A binder for this site on an NgoFVII family restriction endonuclease faced a mixed chemical problem. The surface combined nonpolar side chains on strands and a helix with charged groups and exposed backbone on nearby loops. Covering nonpolar atoms generally favors association, but covering polar ones strips away water whose hydrogen bonds must be replaced. All structures and binding effects described here came from computation, not from laboratory measurement.

Target sequence: MRGKVLCGKNLLDRFKYLLSQACSVDIATAWATPGVHLRALRAAADQRVKIRAIVGISGNATDPDALKELNRITAGDLRIVPKGDRLFHPKVYLFKRHNGGTEKRHAWIGSANLTSAGFGGFSNGNEEIILEVDPGEQADALAGWSRERWNHYHMDSPVSEEIRRYTKDWRRNPPH

Starting minibinder, 74 residues: SRERYREIMEKVVERMQEFLDKFPNFTAKTFELISELADAVARAFNEFKGMDPEEFEEFLEKIFESFEEKFKRS

Computed backbone of the complex, before any changes:
Amino acid sequence: MRGKVLCGKNLLDRFKYLLSQACSVDIATAWATPGVHLRALRAAADQRVKIRAIVGISGNATDPDALKELNRITAGDLRIVPKGDRLFHPKVYLFKRHNGGTEKRHAWIGSANLTSAGFGGFSNGNEEIILEVDPGEQADALAGWSRERWNHYHMDSPVSEEIRRYTKDWRRNPPH
Amino acid sequence: SRERYREIMEKVVERMQEFLDKFPNFTAKTFELISELADAVARAFNEFKGMDPEEFEEFLEKIFESFEEKFKRS
Repeated sequence: MRGKVLCGKNLLDRFKYLLSQACSVDIATAWATPGVHLRALRAAADQRVKIRAIVGISGNATDPDALKELNRITAGDLRIVPKGDRLFHPKVYLFKRHNGGTEKRHAWIGSANLTSAGFGGFSNGNEEIILEVDPGEQADALAGWSRERWNHYHMDSPVSEEIRRYTKDWRRNPPH
Repeated sequence: SRERYREIMEKVVERMQEFLDKFPNFTAKTFELISELADAVARAFNEFKGMDPEEFEEFLEKIFESFEEKFKRS
């Protein structure tokens, strides 16, 4: 495997660095909450990084405010994994950049959701394990996986309508 | 203490890098196994409080051994 294992409290700084080098980012995570990690994505979007995301809602662990912010950040390129989809386990981030006229993809795969606990902007955040995959055949294979998952989660209704529905359910059944 | 857990985390990173070096040709199937391994290790750290460091290290090694078998079959 071409890459390295990352862990520890500086995950947010590495995220920001990779975002600063990217032209586009594809994200697939089980959950999302508000925090510094979404502000970093917002700053990247303001710098014209194209961002798309697949986010799950199982267990009502995703904060509806994070979905609303992601919908703005992605300019509507957000898809929601319906409850009960057991195939949605990986936490995947794909960073595409141009380097001298060529495209290169770095990939993250590991334990970190798009959550404040996952990115540890404070001393008591989660410990996370991330494999950072260098450009090459493995990163390209993961990009193919991500594209297939995006197509699989095609939405029949607008994402804003799905967010409204989830928000109502979330308020009735908050996470424990 | 936090310093002891930090030393254990550094050992885990090294162990995980050695593990991944043994299986250099990853496929979409093994990406799922990598994610599951990372989740299992991270969960152990995040839920671990008060466990004796030696017992924790033994627990982590059992996780790696379990996943090594899964990787051999993939």

In the starting model, the binder's first helix lay along the target's Val5 and Cys7, and a loop passed the target's Gln138. The second helix ran from the target's Ala141 and Leu142 across Ile109 and Ile129 to Glu127. Each variant was built on the best design so far and compared with it.

## Variant 1: F26P

The predicted binding verdict for F26P was an improvement. In the binder's loop, Phe26 had rested against the target's Gln138. Proline kept that contact and also reached the target's Met1, which formed new backbone hydrogen bonds with binder Leu20 and Phe23. Proline restricts backbone motion, so it may have settled the loop in a shape suited to Met1, outweighing some packing lost along the helices. F26P was carried forward.

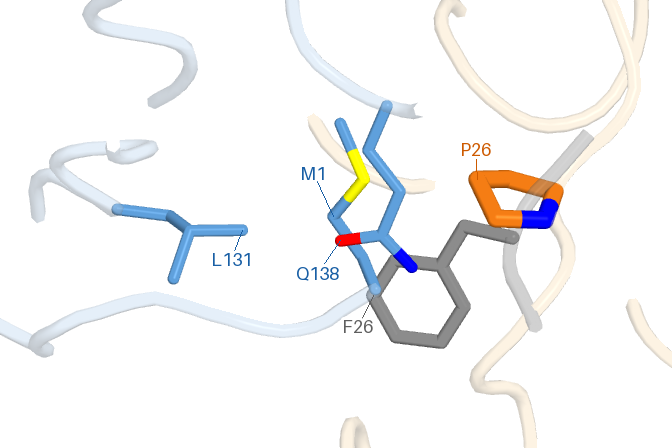
F26P near target Met1, Leu131 and Gln138, with the old side chain in gray, the new one in orange and target residues in blue. The close-ups each come from a single predicted structure, whose polar contacts are dashed; the text follows the consensus of the predictions, so the two can differ.

## Variant 2: A38Y+D39S

The A38Y+D39S variant was predicted to bind the target much worse. On the binder's second helix, Ala38 had sat against target Gly110, Ser111 and Ile129. Tyrosine left Ser111 and extended to Ile130 and Leu131. Meanwhile, binder Ser39 replaced the aspartate's salt bridge to target Lys91 with a hydrogen bond. Either a crowded ring or the lost charge pair could have been responsible, and both changes were dropped.

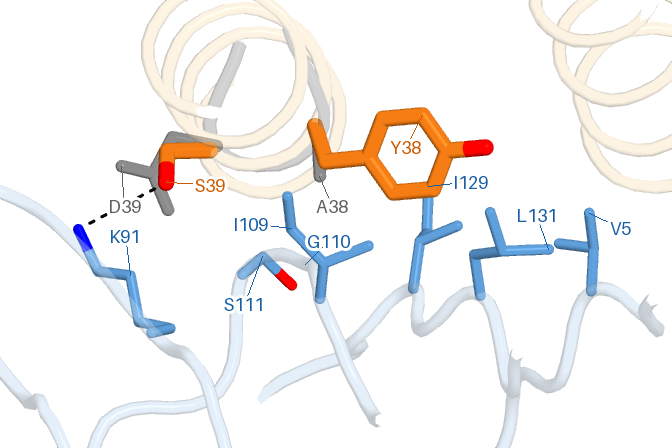
A38Y+D39S among target Lys91, Gly110, Ser111, Ile129 and Leu131.

## Variant 3: I8A+F31L

Here I8A+F31L was examined, and modelled binding was greatly diminished. Binder position 8, in the first helix, made no lasting target contact with either side chain. On the second helix, Phe31 had spanned target Met1, Ile109, Ala141, Leu142 and Trp145, whereas leucine reached only Ala141 and Leu142. Leaving that nonpolar patch partly uncovered was a plausible cost, although I8A might also have disturbed the binder's own fold. Neither was kept.

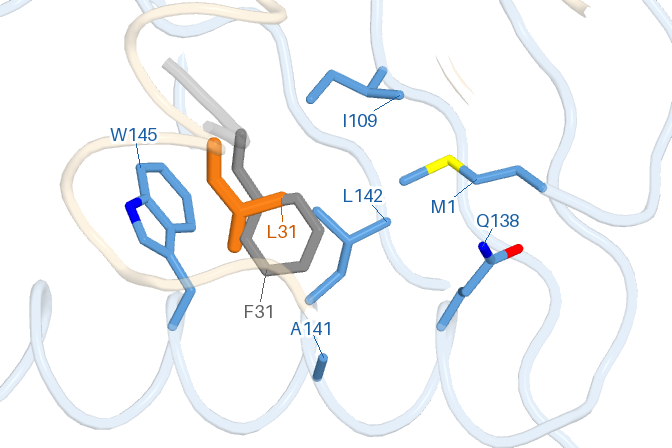
F31L beside target Met1, Ile109, Ala141, Leu142 and Trp145.

## Variant 4: T27N+F31L

Computed affinity following T27N+F31L turned out far lower. Neither threonine nor asparagine at binder loop position 27 engaged the target consistently, and of Phe31's target partners, Leu31 retained only Leu142. A second loss with F31L suggested that the patch needed more coverage than these variants supplied, though the change had not been tested alone. The pair was discarded.

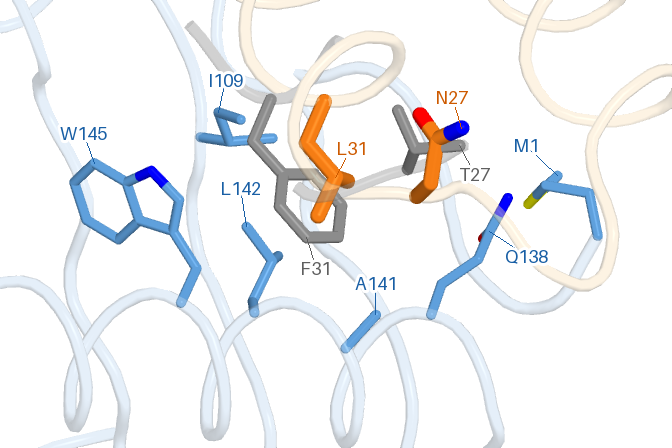
T27N+F31L with target Met1, Ile109, Gln138, Leu142 and Trp145.

## Variant 5: M16A

Taken alone, M16A was expected to make the binder hold the target much less tightly. From the first helix, Met16 had bridged target Val5 and Ile129. Alanine only grazed Val5, and binder Ala38 also lost touch with Ile129. The long, flexible methionine probably filled space between these strand residues that a methyl group could not, so it was retained.

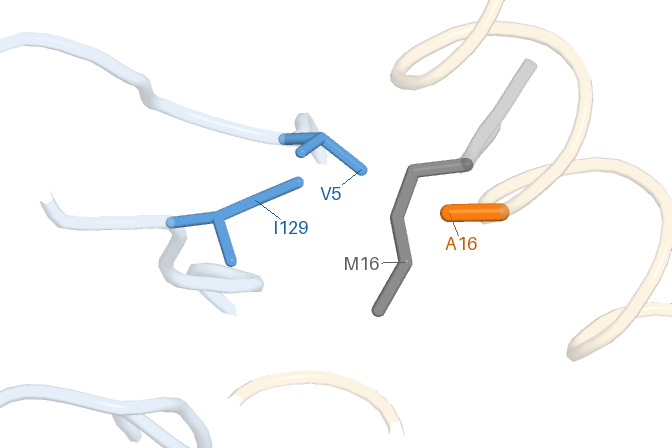
M16A facing target Val5 and Ile129.

## Variant 6: L20I+E32A

For L20I+E32A, the computed binding verdict was a large decline. Isoleucine at binder position 20, in the first helix, still met target Leu131 and now leaned on Met1, but the backbone hydrogen bond to Met1 disappeared. On the second helix, Ala32 gave up the glutamate's contact with target Trp145. Branching close to the backbone and the uncovering of Trp145 were both possible causes. Neither change was adopted.

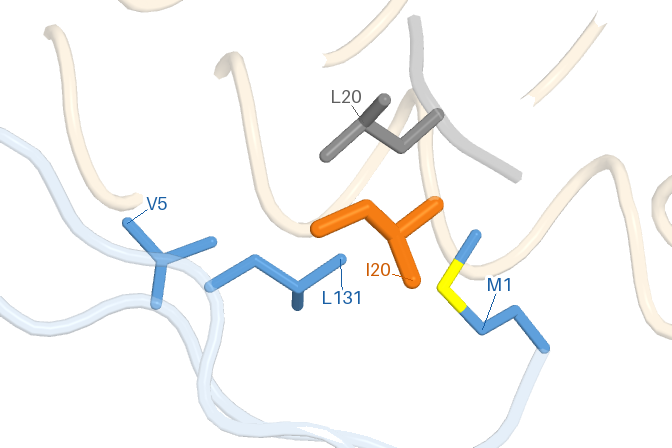
L20I near target Met1, Val5 and Leu131.

## Variant 7: A38H+F45R

The A38H+F45R variant bound the target far worse in the predictions. Binder Ala38 had faced target Gly110, Ser111 and Ile129, while Phe45, further along the second helix, had lain against target Glu127. The variant yielded no reliable bound arrangement, so there were no new contacts to interpret. A polar ring at position 38 may have suited its surroundings poorly, but the arginine could also have contributed. Both were set aside.

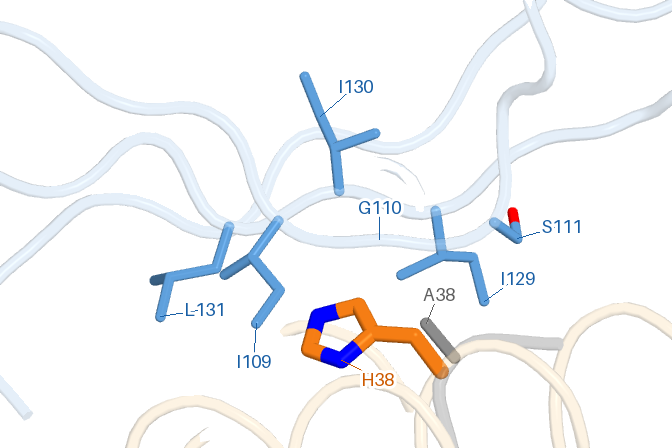
A38H with target Gly110, Ser111, Ile129 and Leu131.

## Variant 8: F31L+E32F

When F31L+E32F was examined, predicted binding was enhanced. Binder Leu31 again covered less than phenylalanine had, touching target Gln138 and Leu142. This time, however, its neighbor compensated: where Glu32 had met only target Trp145, Phe32 lay against Val92, Ile109, Leu142 and Trp145.

The patch thus regained an aromatic ring from the next helical position, while a charge was removed from beside it. This probably explained why F31L succeeded here after two losses, although E32F was never tested alone. Both changes were carried forward.

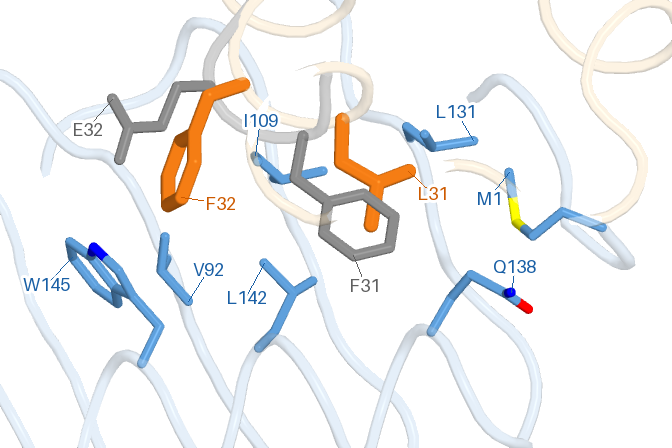
F31L+E32F near target Val92, Ile109, Gln138, Leu142 and Trp145, with the old binder laid onto the new pose.

## Variant 9: A38L

Modelled affinity following A38L turned out higher. In the best design so far, binder Ala38 had touched only target Ile129. Leucine added Gly110 and Leu131, and binder Ala42 also came against Ile129. The site evidently had room for more than alanine, and a nonpolar side chain able to rotate into place may have fitted where the rigid, polar rings of tyrosine and histidine did not. A38L was kept.

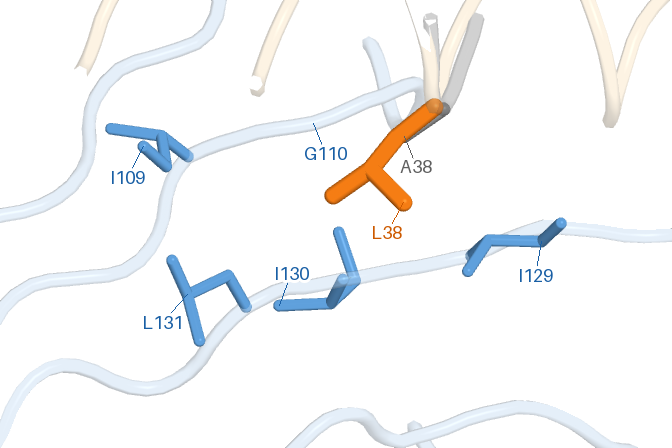
A38L among target Ile109, Gly110, Ile129, Ile130 and Leu131.

## Variant 10: F23Y+A42R

The F23Y+A42R variant was expected to bind much less tightly than the best design so far. Tyr23 in the binder's loop preserved the backbone hydrogen bond to target Met1. On the second helix, Arg42 traded alanine's contact with target Ile129 for Ser111, Glu127 and a salt bridge to Glu128. That charge pair may not have repaid the cost of accommodating and dehydrating arginine, though the added tyrosine hydroxyl could not be excluded. Neither change was retained.

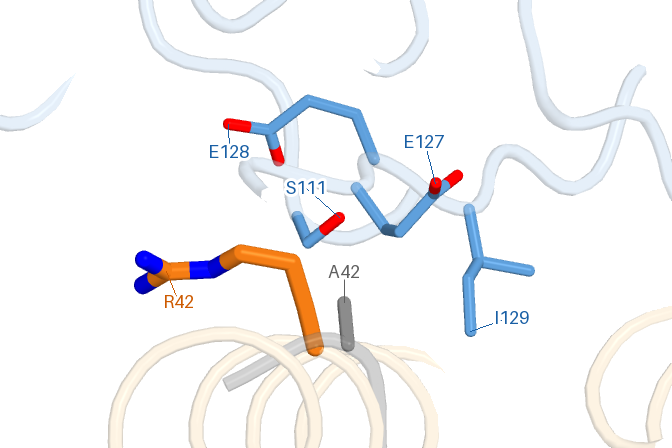
A42R beside target Ser111, Glu127, Glu128 and Ile129.

## Variant 11: V13T

The modelled verdict on V13T was that binding worsened. Threonine in the binder's first helix touched target Val5 and Cys7 just as valine had, so the contacts did not explain the loss. The side chains are similar in shape, but threonine swaps a methyl for a hydroxyl, which probably gave up water without finding a good partner. Val13 stayed.

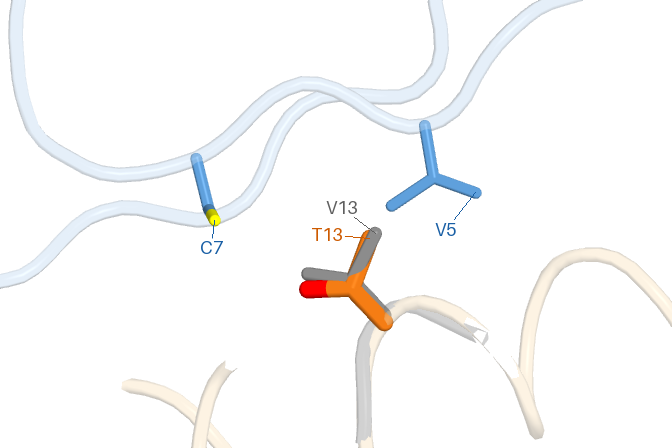
V13T against target Val5 and Cys7.

## Variant 12: M9K+N46R

The M9K+N46R variant was computed to bind the target worse. In the binder's first helix, Lys9 kept methionine's contact with target Cys7 but exchanged Ile129 for a salt bridge to Glu127. In the second, Arg46 kept asparagine's hydrogen bond to the target Glu127 backbone and added a salt bridge to Glu128. Charge pairs at an exposed edge compete with water, and these perhaps returned less than the original packing. Both changes were dropped.

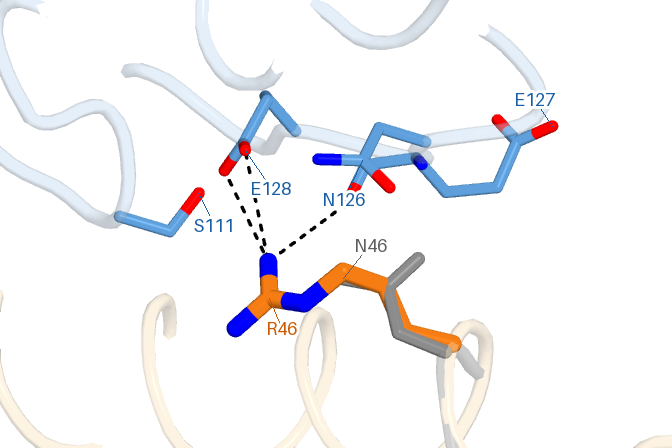
N46R near target Ser111, Asn126, Glu127 and Glu128.

## Variant 13: L38V+V41E

Next L38V+V41E was examined, and predicted binding was sharply diminished. Binder Val38 still met target Gly110 and Ile129 but fell short of Leu131. A helical turn away, Glu41 scarcely reached the target Ile129 that valine had packed against. Reduced filling and a charge beside a nonpolar strand could each have hurt, and the pair was not adopted.

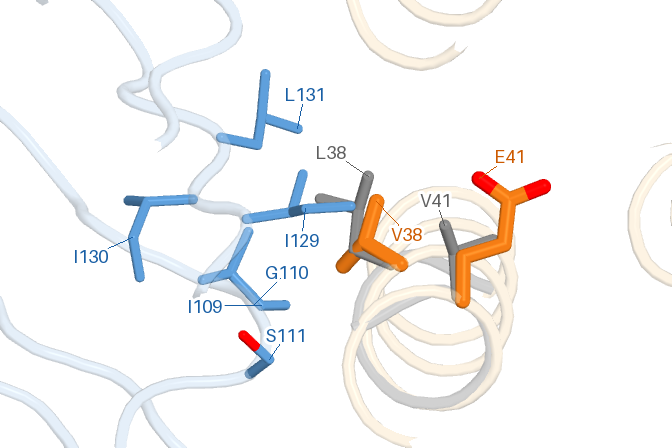
L38V+V41E with target Gly110, Ile129, Ile130 and Leu131.

## Variant 14: D39S

Predicted affinity following D39S turned out essentially unchanged. Binder Ser39 lost the salt bridge to target Lys91, stayed against Ser111 and formed a hydrogen bond to the Gly110 backbone. One polar interaction apparently substituted for another. This pointed to tyrosine as the likelier problem in A38Y+D39S, although the surrounding design had since changed. With no gain, Asp39 remained.

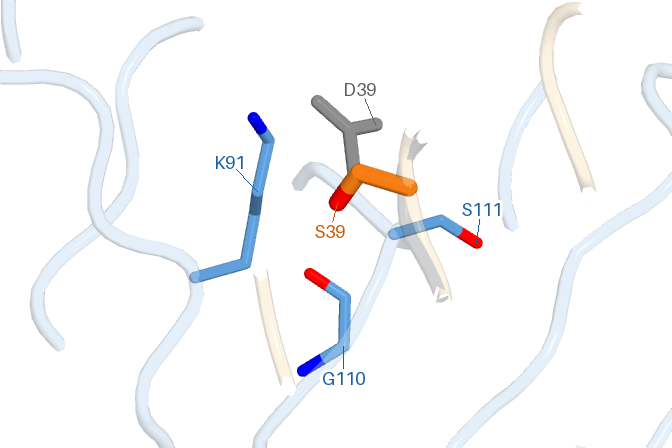
D39S near target Lys91, Gly110 and Ser111.

## Variant 15: P26Q+F32W

Taken together, P26Q+F32W was expected to loosen binding greatly. Gln26 in the binder's loop maintained contact with target Gln138 but lost proline's packing on Met1. Binder Trp32 kept target Val92 and Trp145 while trading Leu142 for Pro90, and binder Ser35 lost its hydrogen bond to the target Gly110 backbone. A freer loop, an oversized ring or both may have unsettled the fit. Neither change was kept.

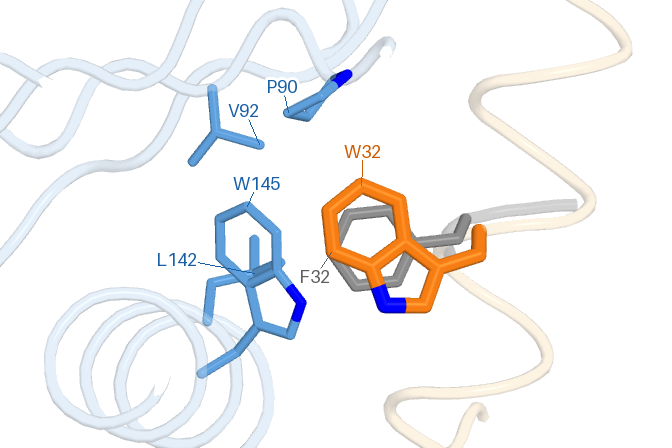
F32W among target Pro90, Val92, Leu142 and Trp145.

## Variant 16: A28L+V41L

The computed binding verdict for A28L+V41L was an improvement. Early in the binder's second helix, Ala28 had made no persistent target contact, whereas leucine reached target Ala141 and Leu142. Binder Leu41 only brushed target Ile129, and binder Phe32 shifted from target Val92 to Pro90. Wider coverage of the target helix was an attractive explanation, but the two contributions were not separated. Both changes were carried forward.

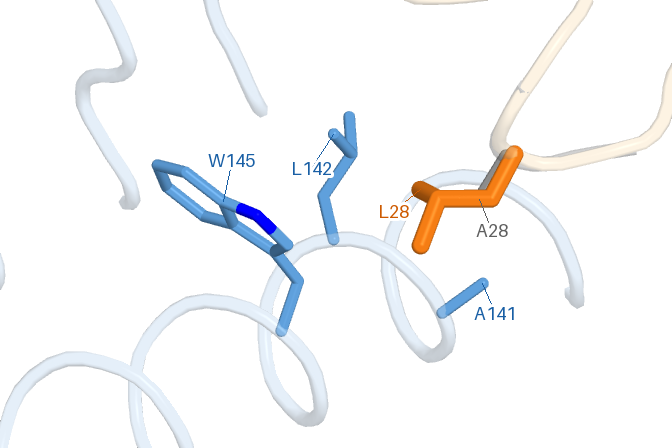
A28L beside target Ala141, Leu142 and Trp145.

## The resulting design and its interface

The best design overall combined F26P+A28L+F31L+E32F+A38L+V41L. It was predicted to bind far better than the starting minibinder, with a confidently modelled interface.

Final sequence: SRERYREIMEKVVERMQEFLDKFPNPTLKTLFLISELLDALARAFNEFKGMDPEEFEEFLEKIFESFEEKFKRS

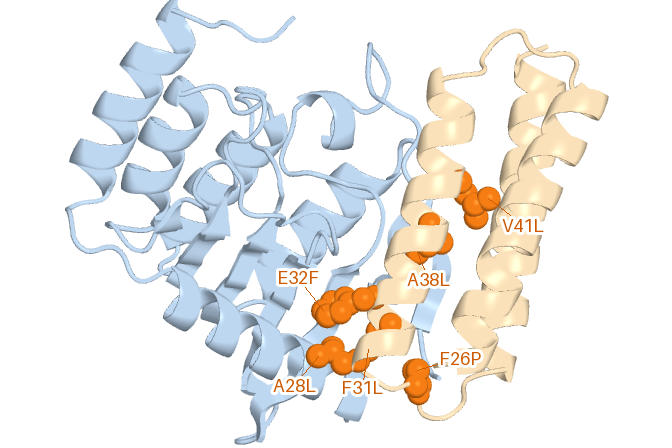
The whole final complex, with the target in pale blue, the binder in pale orange and side chains that differ from the start as orange spheres.

The predictions favored continuous nonpolar coverage with carefully sized side chains. Against the target's Val5 and Cys7, that meant a hydroxyl-free valine at binder position 13 and methionine's reach at 16. Proline at binder position 26 suited the target's Met1 and Gln138. The target patch around Leu142 and Trp145 was best served by leucines at binder positions 28 and 31 with phenylalanine at 32, while leucine at binder position 38 fitted against target Gly110, Ile129 and Leu131. Binder position 39 accepted either aspartate or serine.

The predictions argued against shortening Met16, or shrinking Phe31 without a neighboring ring to compensate. Though tested only in pairs, polar rings at binder position 38, tryptophan at 32 and glutamate at 41 also appeared best avoided. Variants that gained salt bridges to the target's Glu127 or Glu128 lost ground, so the models favored preserving close nonpolar packing over pursuing those charges.